Mutating a nanobody against a C40 family peptidase

The target is a C40 family peptidase from Terrisporobacter mayombei.

Target sequence: MKHKVQTPRVSRDQYKVGKSVSKSNLQPGDLIFSSTRSDGTVTHVGIYVGNSQMIHAPNSKSVVKKVDINNSYWNSVYVGAKRIL

Starting nanobody, numbered sequentially along the chain: QVQLVESGGGSVQAGGSLRLSCAASGSGLTLLQMGWFRQAPGKEREGVAALITATGPTYYANSVKGRFTVSLDNAKNTVYLQMNSLKPEDTALYYCAAVGASYPGGEVASVNIYWGQGTQVTVSA

Folding the sequences together gives this model.
Amino acid sequence: MKHKVQTPRVSRDQYKVGKSVSKSNLQPGDLIFSSTRSDGTVTHVGIYVGNSQMIHAPNSKSVVKKVDINNSYWNSVYVGAKRIL
Amino acid sequence: QVQLVESGGGSVQAGGSLRLSCAASGSGLTLLQMGWFRQAPGKEREGVAALITATGPTYYANSVKGRFTVSLDNAKNTVYLQMNSLKPEDTALYYCAAVGASYPGGEVASVNIYWGQGTQVTVSA
């Protein structure tokens, strides 16, 4: 088991694992990180599924929805993407 | 924390089948993706198959499409790799991997990758 990262605060640090991927190079399976906070703290993770679509699972009980990453809302909250698997 | 335990590896003749299992255990994390990687002697570890746990979309390396199927049993937190029409070039140590996230307070706080110890698959001509 790897040492887990203990970060009780700035959530931008919690997505440093994996390879950074530009929005133009997204491939299915890439994680998309978004922020709904003014300080840029990541609050949401989604998974790219191709065709400009992502699914998001904000917690284990949420309804998973497929959304267009290029609509004005999701574009405005986009922080970055990582390829982990 | 998540722990991954693989099983189902073994030896088989070309054309045969094997089914790998990977049981995930632990608490406090939501598994976003699970998948299988493999590493043959002298080669880099490569992705084989993966799935998005919530909705079930699957992804495959080109070399295994049509022969391998990844699936998930949510009740057992177990991902499977059904390997059919096996070839000697499929010989490798197969690893289970999972991407887990924590949501204290309803927002994502961490995302990490977890690995199993691997299970050997050997395919003889």
């Amino acid at each position: 088991m790897k040492h887990k990262v203990q970060t009780p605060r700035v959530s931008r640090d919690q997505y440093k694992v994996g390879k950074s991927v530009s929005k133009s190079n997204l491939q299915p399976g890439d994680l998309i990180f978004s922020s709904t906070r003014s300080d840029g703290t990541v609050t949401h993770v989604g998974i790219y599924v191709g065709n400009s679509q992502m699914i998001h699972a904000p917690n284990s009980k949420s309804v998973v929805k497929k959304v267009d990453i290029n609509n004005s809302y999701w574009n405005s909250v986009y922080v970055g993407a990582k390829r982990i698997l | 924390q998540v722990q991954l335990v693989e099983s189902g590896g073994g030896s088989v003749q070309a054309g045969g089948s094997l089914r790998l299992s990977c049981a995930a255990s632990g608490s406090g994390l939501t598994l976003l993706q699970m998948g299988w990687f493999r590493q043959a002697p002298g080669k880099e570890r490569e992705g084989v198959a993966a799935l998005i746990t919530a909705t079930g979309p699957t992804y495959y390396a080109n070399s295994v499409k049509g022969r391998f199927t990844v699936s998930l049993d949510n009740a057992k937190n177990t991902v499977y790799l059904q390997m059919n029409s096996l070839k000697p070039e499929d010989t490798a140590l197969y690893y289970c991997a999972a991407v887990g996230a924590s949501y204290p307070g309803g927002e994502v706080a961490s995302v990490n990758i977890y690995w199993g110890q691997g299970t050997q698959v050997t395919v003889s001509a």

All structures and changes in binding here are computed predictions, unconfirmed by measurement.

The first mutant combines I52→L in the binder's CDR2 with E107→D in CDR3. I52 rests against target I47 and I55, while E107 forms a salt bridge with target R37 and lies against T43. The mutant is predicted to underperform the baseline, which remains the starting design. Leucine keeps only I47, and aspartate makes no steady contact. Aspartate has the same charge as glutamate but is one carbon shorter, so it may fail to reach R37, though either mutation could be responsible.

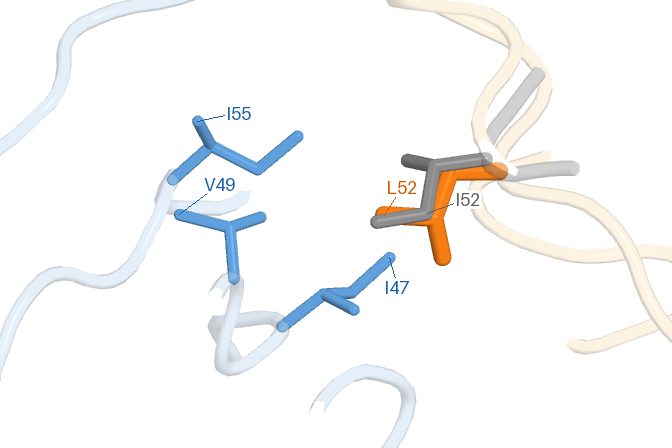
I52→L beside target I47, V49 and I55, with the old side chain gray, the new one orange and target residues blue. Only one of the repeated predictions is pictured each time, with dashes for its possible hydrogen bonds; the text follows the consensus of the predictions, so the two can differ.

Next comes A109→V in CDR3, where the alanine grazes target S11 and Q14. The predicted result is no net effect on binding, and the baseline stands. V109 makes a backbone hydrogen bond to target Y15. That bond does not use the larger side chain, which may explain why the extra bulk brings little.

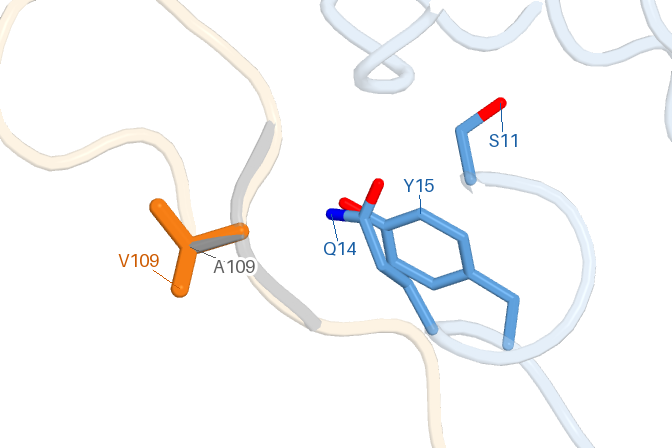
A109→V with target S11, Q14 and Y15.

Now take Q33→W in CDR1 with I113→R in CDR3. Q33 hydrogen-bonds to the backbone of target G29 and contacts G29, I47 and L85, while I113 sits against target I84 and L85. Modelled with the target, this mutant appears to be a stronger binder, and it becomes the baseline. The pose shifts: W33 settles against I84 and L85, and R113 only brushes V17, G18 and I84. A broad aromatic ring plausibly suits this hydrophobic patch better than an amide, but neither mutation is tested alone.

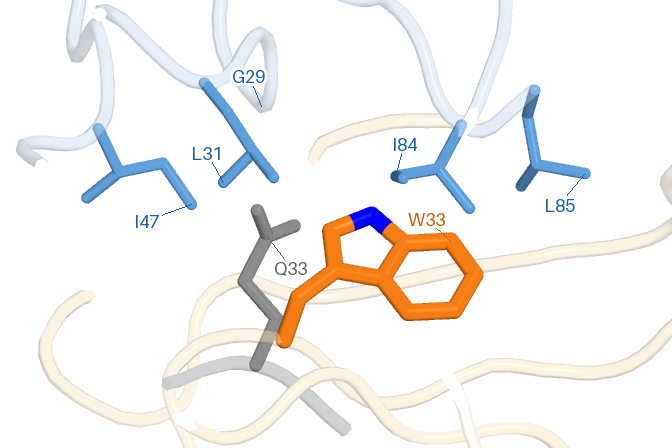
Q33→W with target G29, L31, I47, I84 and L85.

The following mutant pairs T53→V in CDR2 with S110→M in CDR3. T53 has no steady target contact, and S110 skims target Y15. The interaction is predicted to lose strength against the baseline, so both mutations are dropped. V53 finds no partner, and M110 still only skims Y15. Elsewhere, binder Y59 moves from target L85 to P28 and G29, while binder I52 leaves G29 and binder Y103 leaves V45.

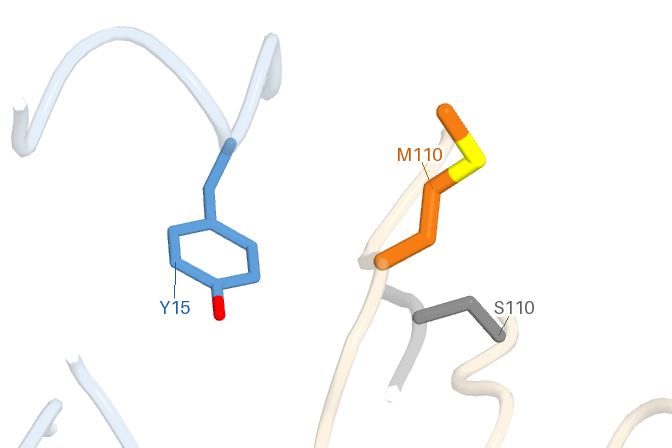
S110→M beside target Y15.

S110→M is then made alone, again replacing the serine at the edge of target Y15. Predicted binding is down, and the baseline is kept. The methionine just grazes target Q14, and binder I52, Y59 and Y103 lose the same contacts as before. Methionine is thus enough to cause a predicted loss in this background, perhaps by nudging the pose while gaining almost nothing itself.

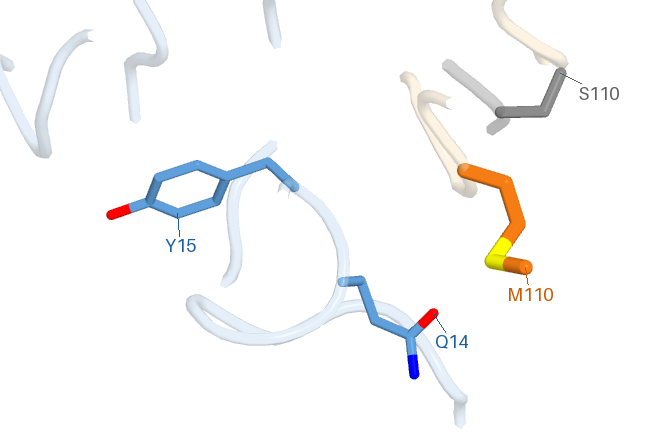
S110→M with target Q14 and Y15.

Consider E107→W with V111→W, both in CDR3. E107 pairs with target R37 and touches T43, and V111 nestles among target Y15, V17, F33 and V45. The mutant is predicted to underperform the baseline by a wide margin and is set aside. It has no reliable pose from which to read contacts. Losing the salt bridge and forcing a large ring into a valine's space are both plausible causes.

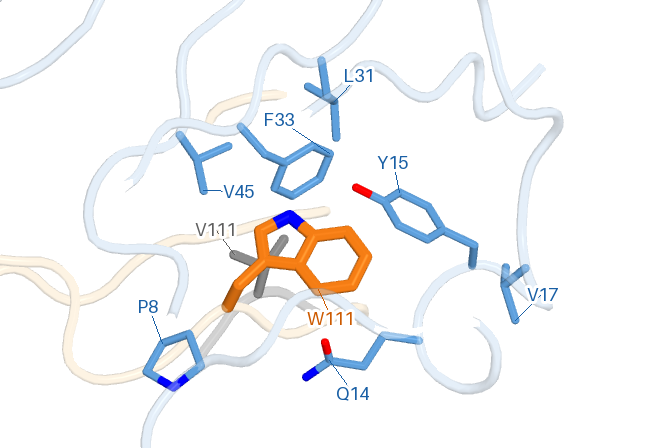
V111→W among target P8, Q14, Y15, V17, L31, F33 and V45.

The binder is next changed by I52→E and V111→Y. I52 now contacts target G29 and I47, and V111 occupies the hydrophobic site just described. The prediction is impaired binding, so the baseline stays. In a different pose, E52 touches target I55 and forms a salt bridge with K66. Y111 lies against target V45 and I47, hydrogen-bonds to Q6 and the A57 backbone, and bonds through its own backbone to Q14. These polar contacts apparently do not repay the loss of the earlier fit.

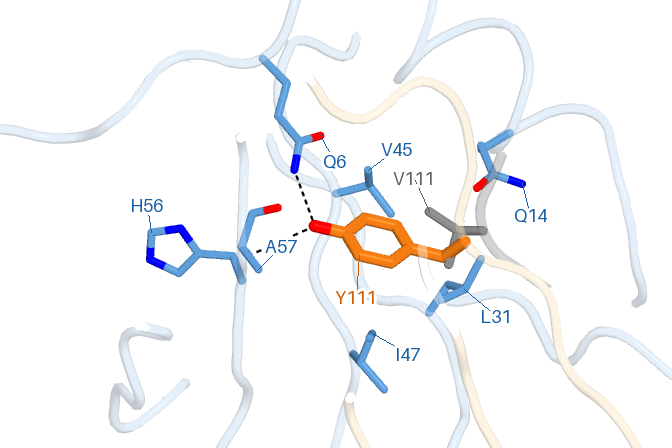
V111→Y, with the old binder laid onto the new pose, near target Q6, Q14, V45, I47 and A57.

Another mutant joins I52→P to Y103→I in CDR3. I52 touches target G29 and I47, and the Y103 ring lies over target V45, A57 and P58. In the model this looks like a far weaker binder, and it is discarded. P52 retains I47, but I103 scarcely reaches A57 and P58, and binder V111 loses target V45. Isoleucine probably cannot cover the surface that tyrosine does, and proline may also strain CDR2.

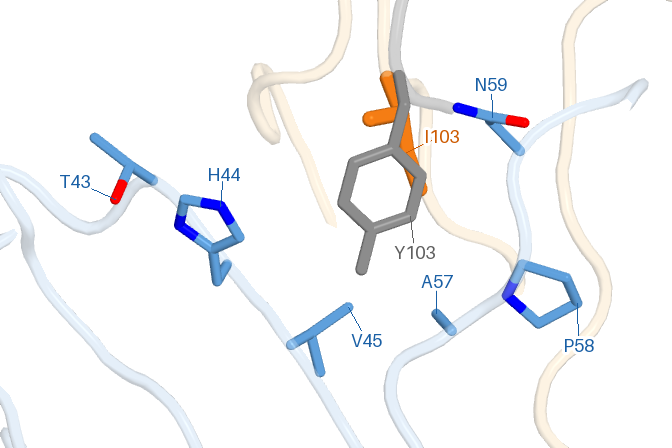
Y103→I with target V45, A57, P58 and their neighbors.

L32→S in CDR1 is then combined with Y103→S. Both original residues lean on target V45, and Y103 also covers A57 and P58. The interaction is predicted to lose a great deal of strength, leaving the baseline in place. No dependable pose emerges. Small polar serines likely leave V45 poorly covered, although the share of each mutation is unknown.

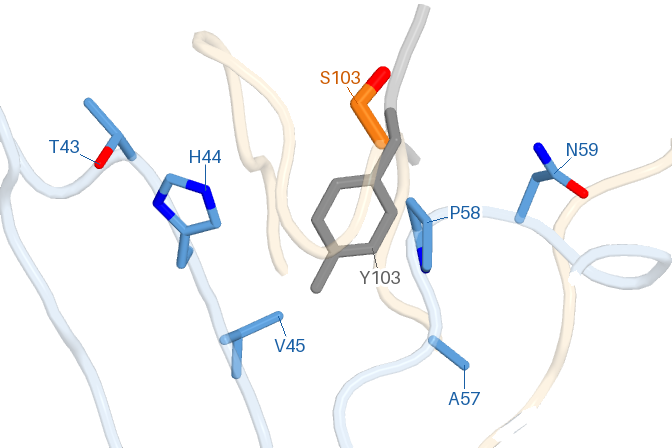
Y103→S, laid onto the earlier design's pose, near target V45, A57 and P58.

Next are Y59→N in CDR2 and G106→K in CDR3. Y59 contacts target L85, and G106 has no steady partner. Predicted binding is up, and this mutant becomes the baseline. Binder N59 still touches L85, while K106 only brushes target T43 and H44. Binder L32 gains target A57 and binder I52 gains V49, though binder V108 loses V45. The new side chains' own contacts do not explain the gain, which may come from slightly different seating.

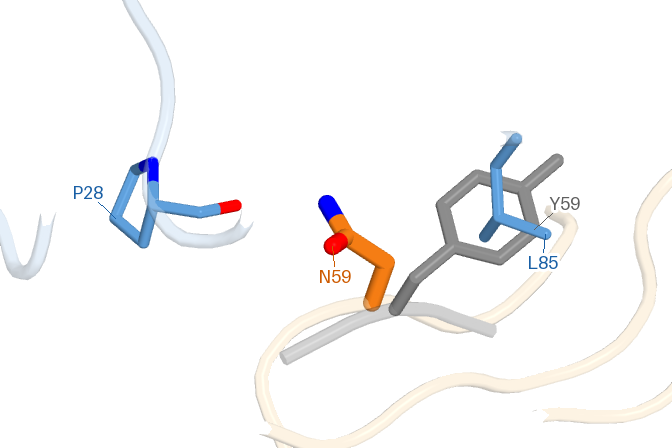
Y59→N with target P28 and L85.

V99→M alters a CDR3 residue that rests on target I84. The mutant is predicted to fall far short of the baseline and is not kept. It cannot be placed on the target with confidence. Both side chains are hydrophobic, so shape is the likely issue: long, flexible methionine may not fit where compact, branched valine does.

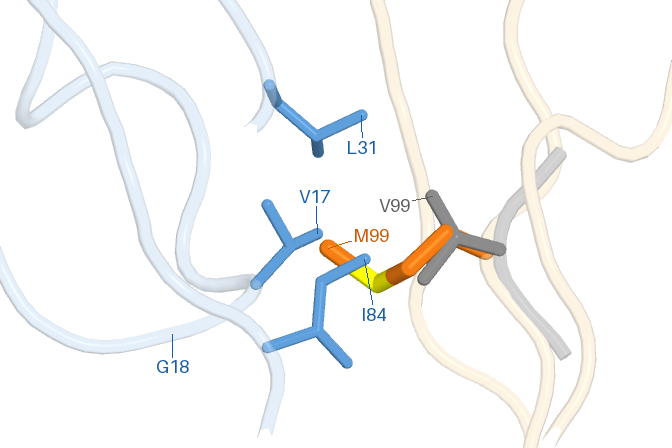
V99→M, laid onto the earlier design's pose, near target V17, G18, L31 and I84.

The binder is then changed by N59→L, at the asparagine touching target L85. A large impairment of binding is predicted, and asparagine stays. Leucine contacts target P28 as well as L85. However, binder T58 loses P28, binder R113 loses V17, and binder Y103 loses a hydrogen bond to the backbone of target V45. A locally sensible hydrophobic contact seems to come at the expense of the wider fit.

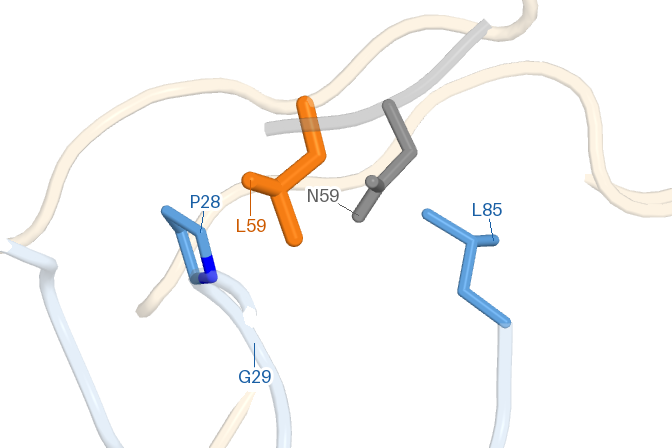
Binder N59→L with target P28, G29 and L85.

G28→S and T30→R both lie in CDR1. G28 has no steady contact, and T30 just reaches target P58. The modelled mutant seems about the same as a binder, so the baseline is unchanged. S28 also finds no partner. R30 lies against target A57 and S60 and hydrogen-bonds to the backbone of target N59, S60 and S62, but binder L32 and Y103 both lose A57. Those losses, and the cost of ordering a flexible arginine, may cancel the new bonds.

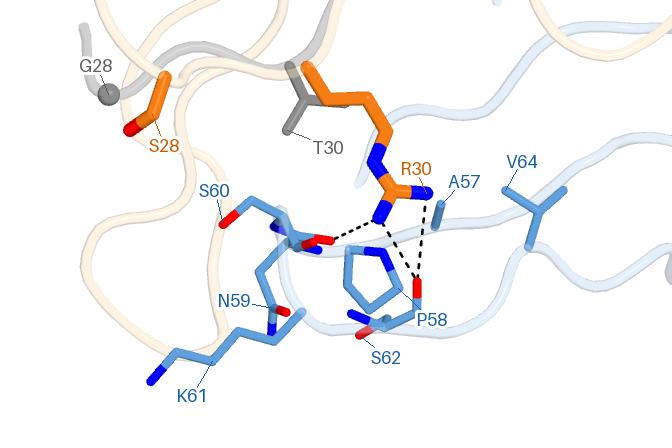
T30→R and G28→S near target A57, P58, N59, S60 and S62.

E107→L, made alone, replaces the glutamate that pairs with target R37 and touches T43. The interaction is predicted to weaken sharply against the baseline, and glutamate is retained. Leucine keeps T43 but cannot form the salt bridge. Binder W33 also loses target I47, I52 loses V49, and Y103 loses its bond to the V45 backbone. Together with the aspartate and tryptophan mutants, this suggests that the position needs both negative charge and reach.

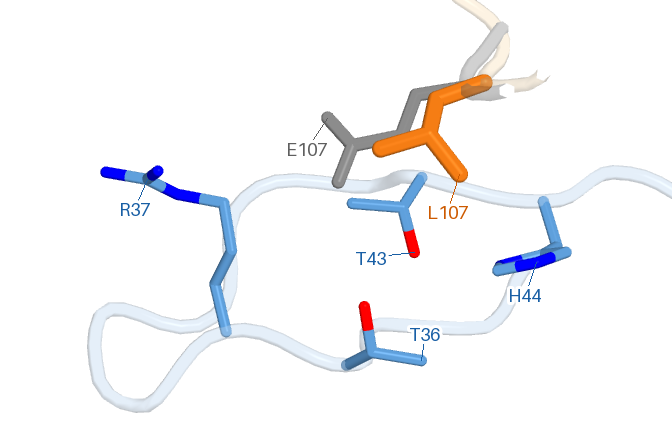
E107→L with target T36, R37, T43 and H44.

T58→Y changes a CDR2 residue that sits against target P28. Predicted binding rises, and the mutant becomes the baseline. Tyrosine keeps P28 and extends to target G29 and L85, although binder L32 and Y103 lose target A57. The gain belongs to this mutation, probably because a flat ring covers the proline, glycine and leucine surface more fully than threonine can.

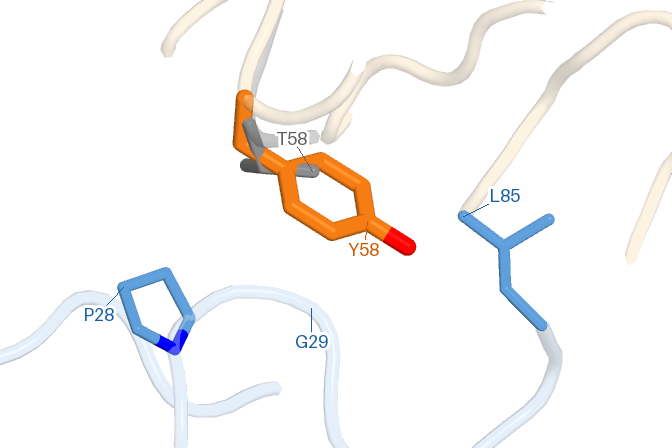
T58→Y with target P28, G29 and L85.

Now L29→G in CDR1 is paired with S110→M. Binder L29 has no steady contact, and S110 skims target Y15. The mutant is predicted to roughly match the baseline and is not adopted. The glycine finds no partner, and M110 grazes target Q14. Binder F37, Y58 and N59 stop packing against target L85, but N59 hydrogen-bonds to its backbone, L32 gains target I47 and Y103 regains A57. The earlier cost of methionine may therefore depend on the background, or be offset by the glycine.

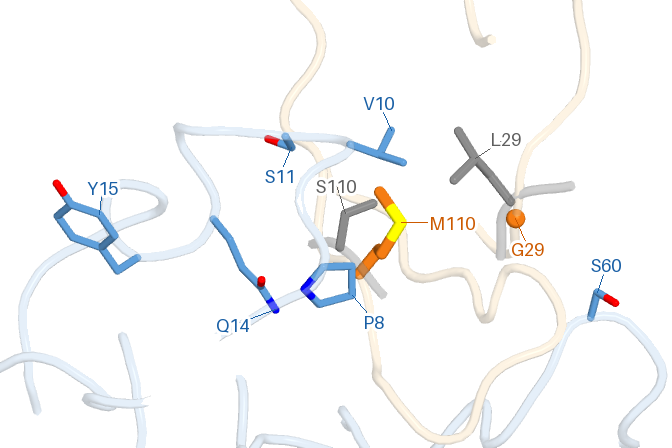
S110→M and L29→G with target S11, Q14, Y15 and other nearby residues.

L29→G is also combined with K106→G. Binder L29 lacks a steady partner, and K106 brushes target T43 and H44. No net effect on binding is predicted, and the baseline holds. The glycine at 29 stays out of steady contact, and G106 grazes H44. Binder Y103 regains target A57, while V111 loses F33. Lysine seems dispensable here, hinting that Y59→N mattered more in their shared gain, though no mutant isolates it.

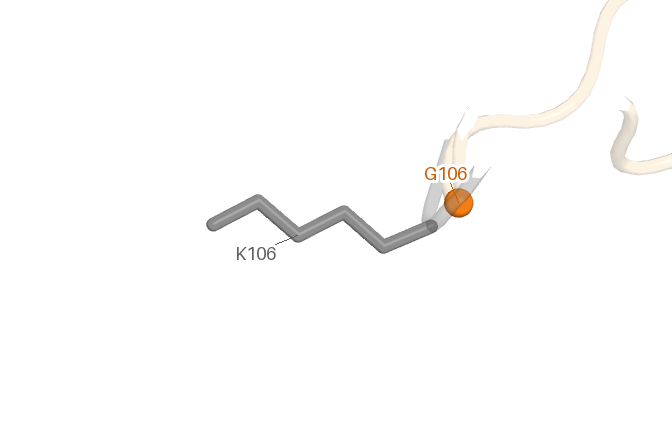
K106→G, with no target residue close enough to be drawn.

The best design overall carries Q33→W, T58→Y, Y59→N, G106→K and I113→R. It is predicted to bind far better than the starting nanobody, with a confidently modelled interface.

Final sequence: QVQLVESGGGSVQAGGSLRLSCAASGSGLTLLWMGWFRQAPGKEREGVAALITATGPYNYANSVKGRFTVSLDNAKNTVYLQMNSLKPEDTALYYCAAVGASYPGKEVASVNRYWGQGTQVTVSA

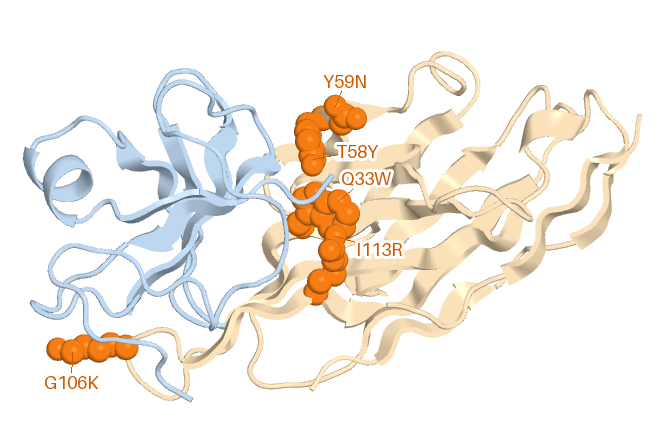
The final complex, with the target pale blue, the binder pale orange and side chains that differ from the start as orange spheres.

For this target, the predictions favor broad coverage of the largely hydrophobic surface formed by P28, G29, I47, V49, I84 and L85. On the binder, that means aromatic rings at 33 and 58, supported by F37, A50 and I52, with a compact valine at 99. Asparagine is favored over leucine at binder position 59, and R113 adds a hydrogen bond to the backbone of target I84.

Around target V45, the predictions favor binder L32, a tyrosine at 103 that bonds to the V45 backbone, and a small hydrophobic residue at 111 that also meets Y15, V17 and F33. Target R37 calls for glutamate at binder position 107, next to V108, whose backbone pairs with that of target T43.

The predictions argue against removing the charge at 107, lengthening 99 or placing leucine at 59. Less certainly, since these mutations come in pairs, they disfavor shortening 107, shrinking 32 or 103, enlarging 111 and replacing I52. The mutants with new contacts at binder positions 30 and 109 bring no predicted gain, so an added contact is best judged alongside what the rest of the interface gives up.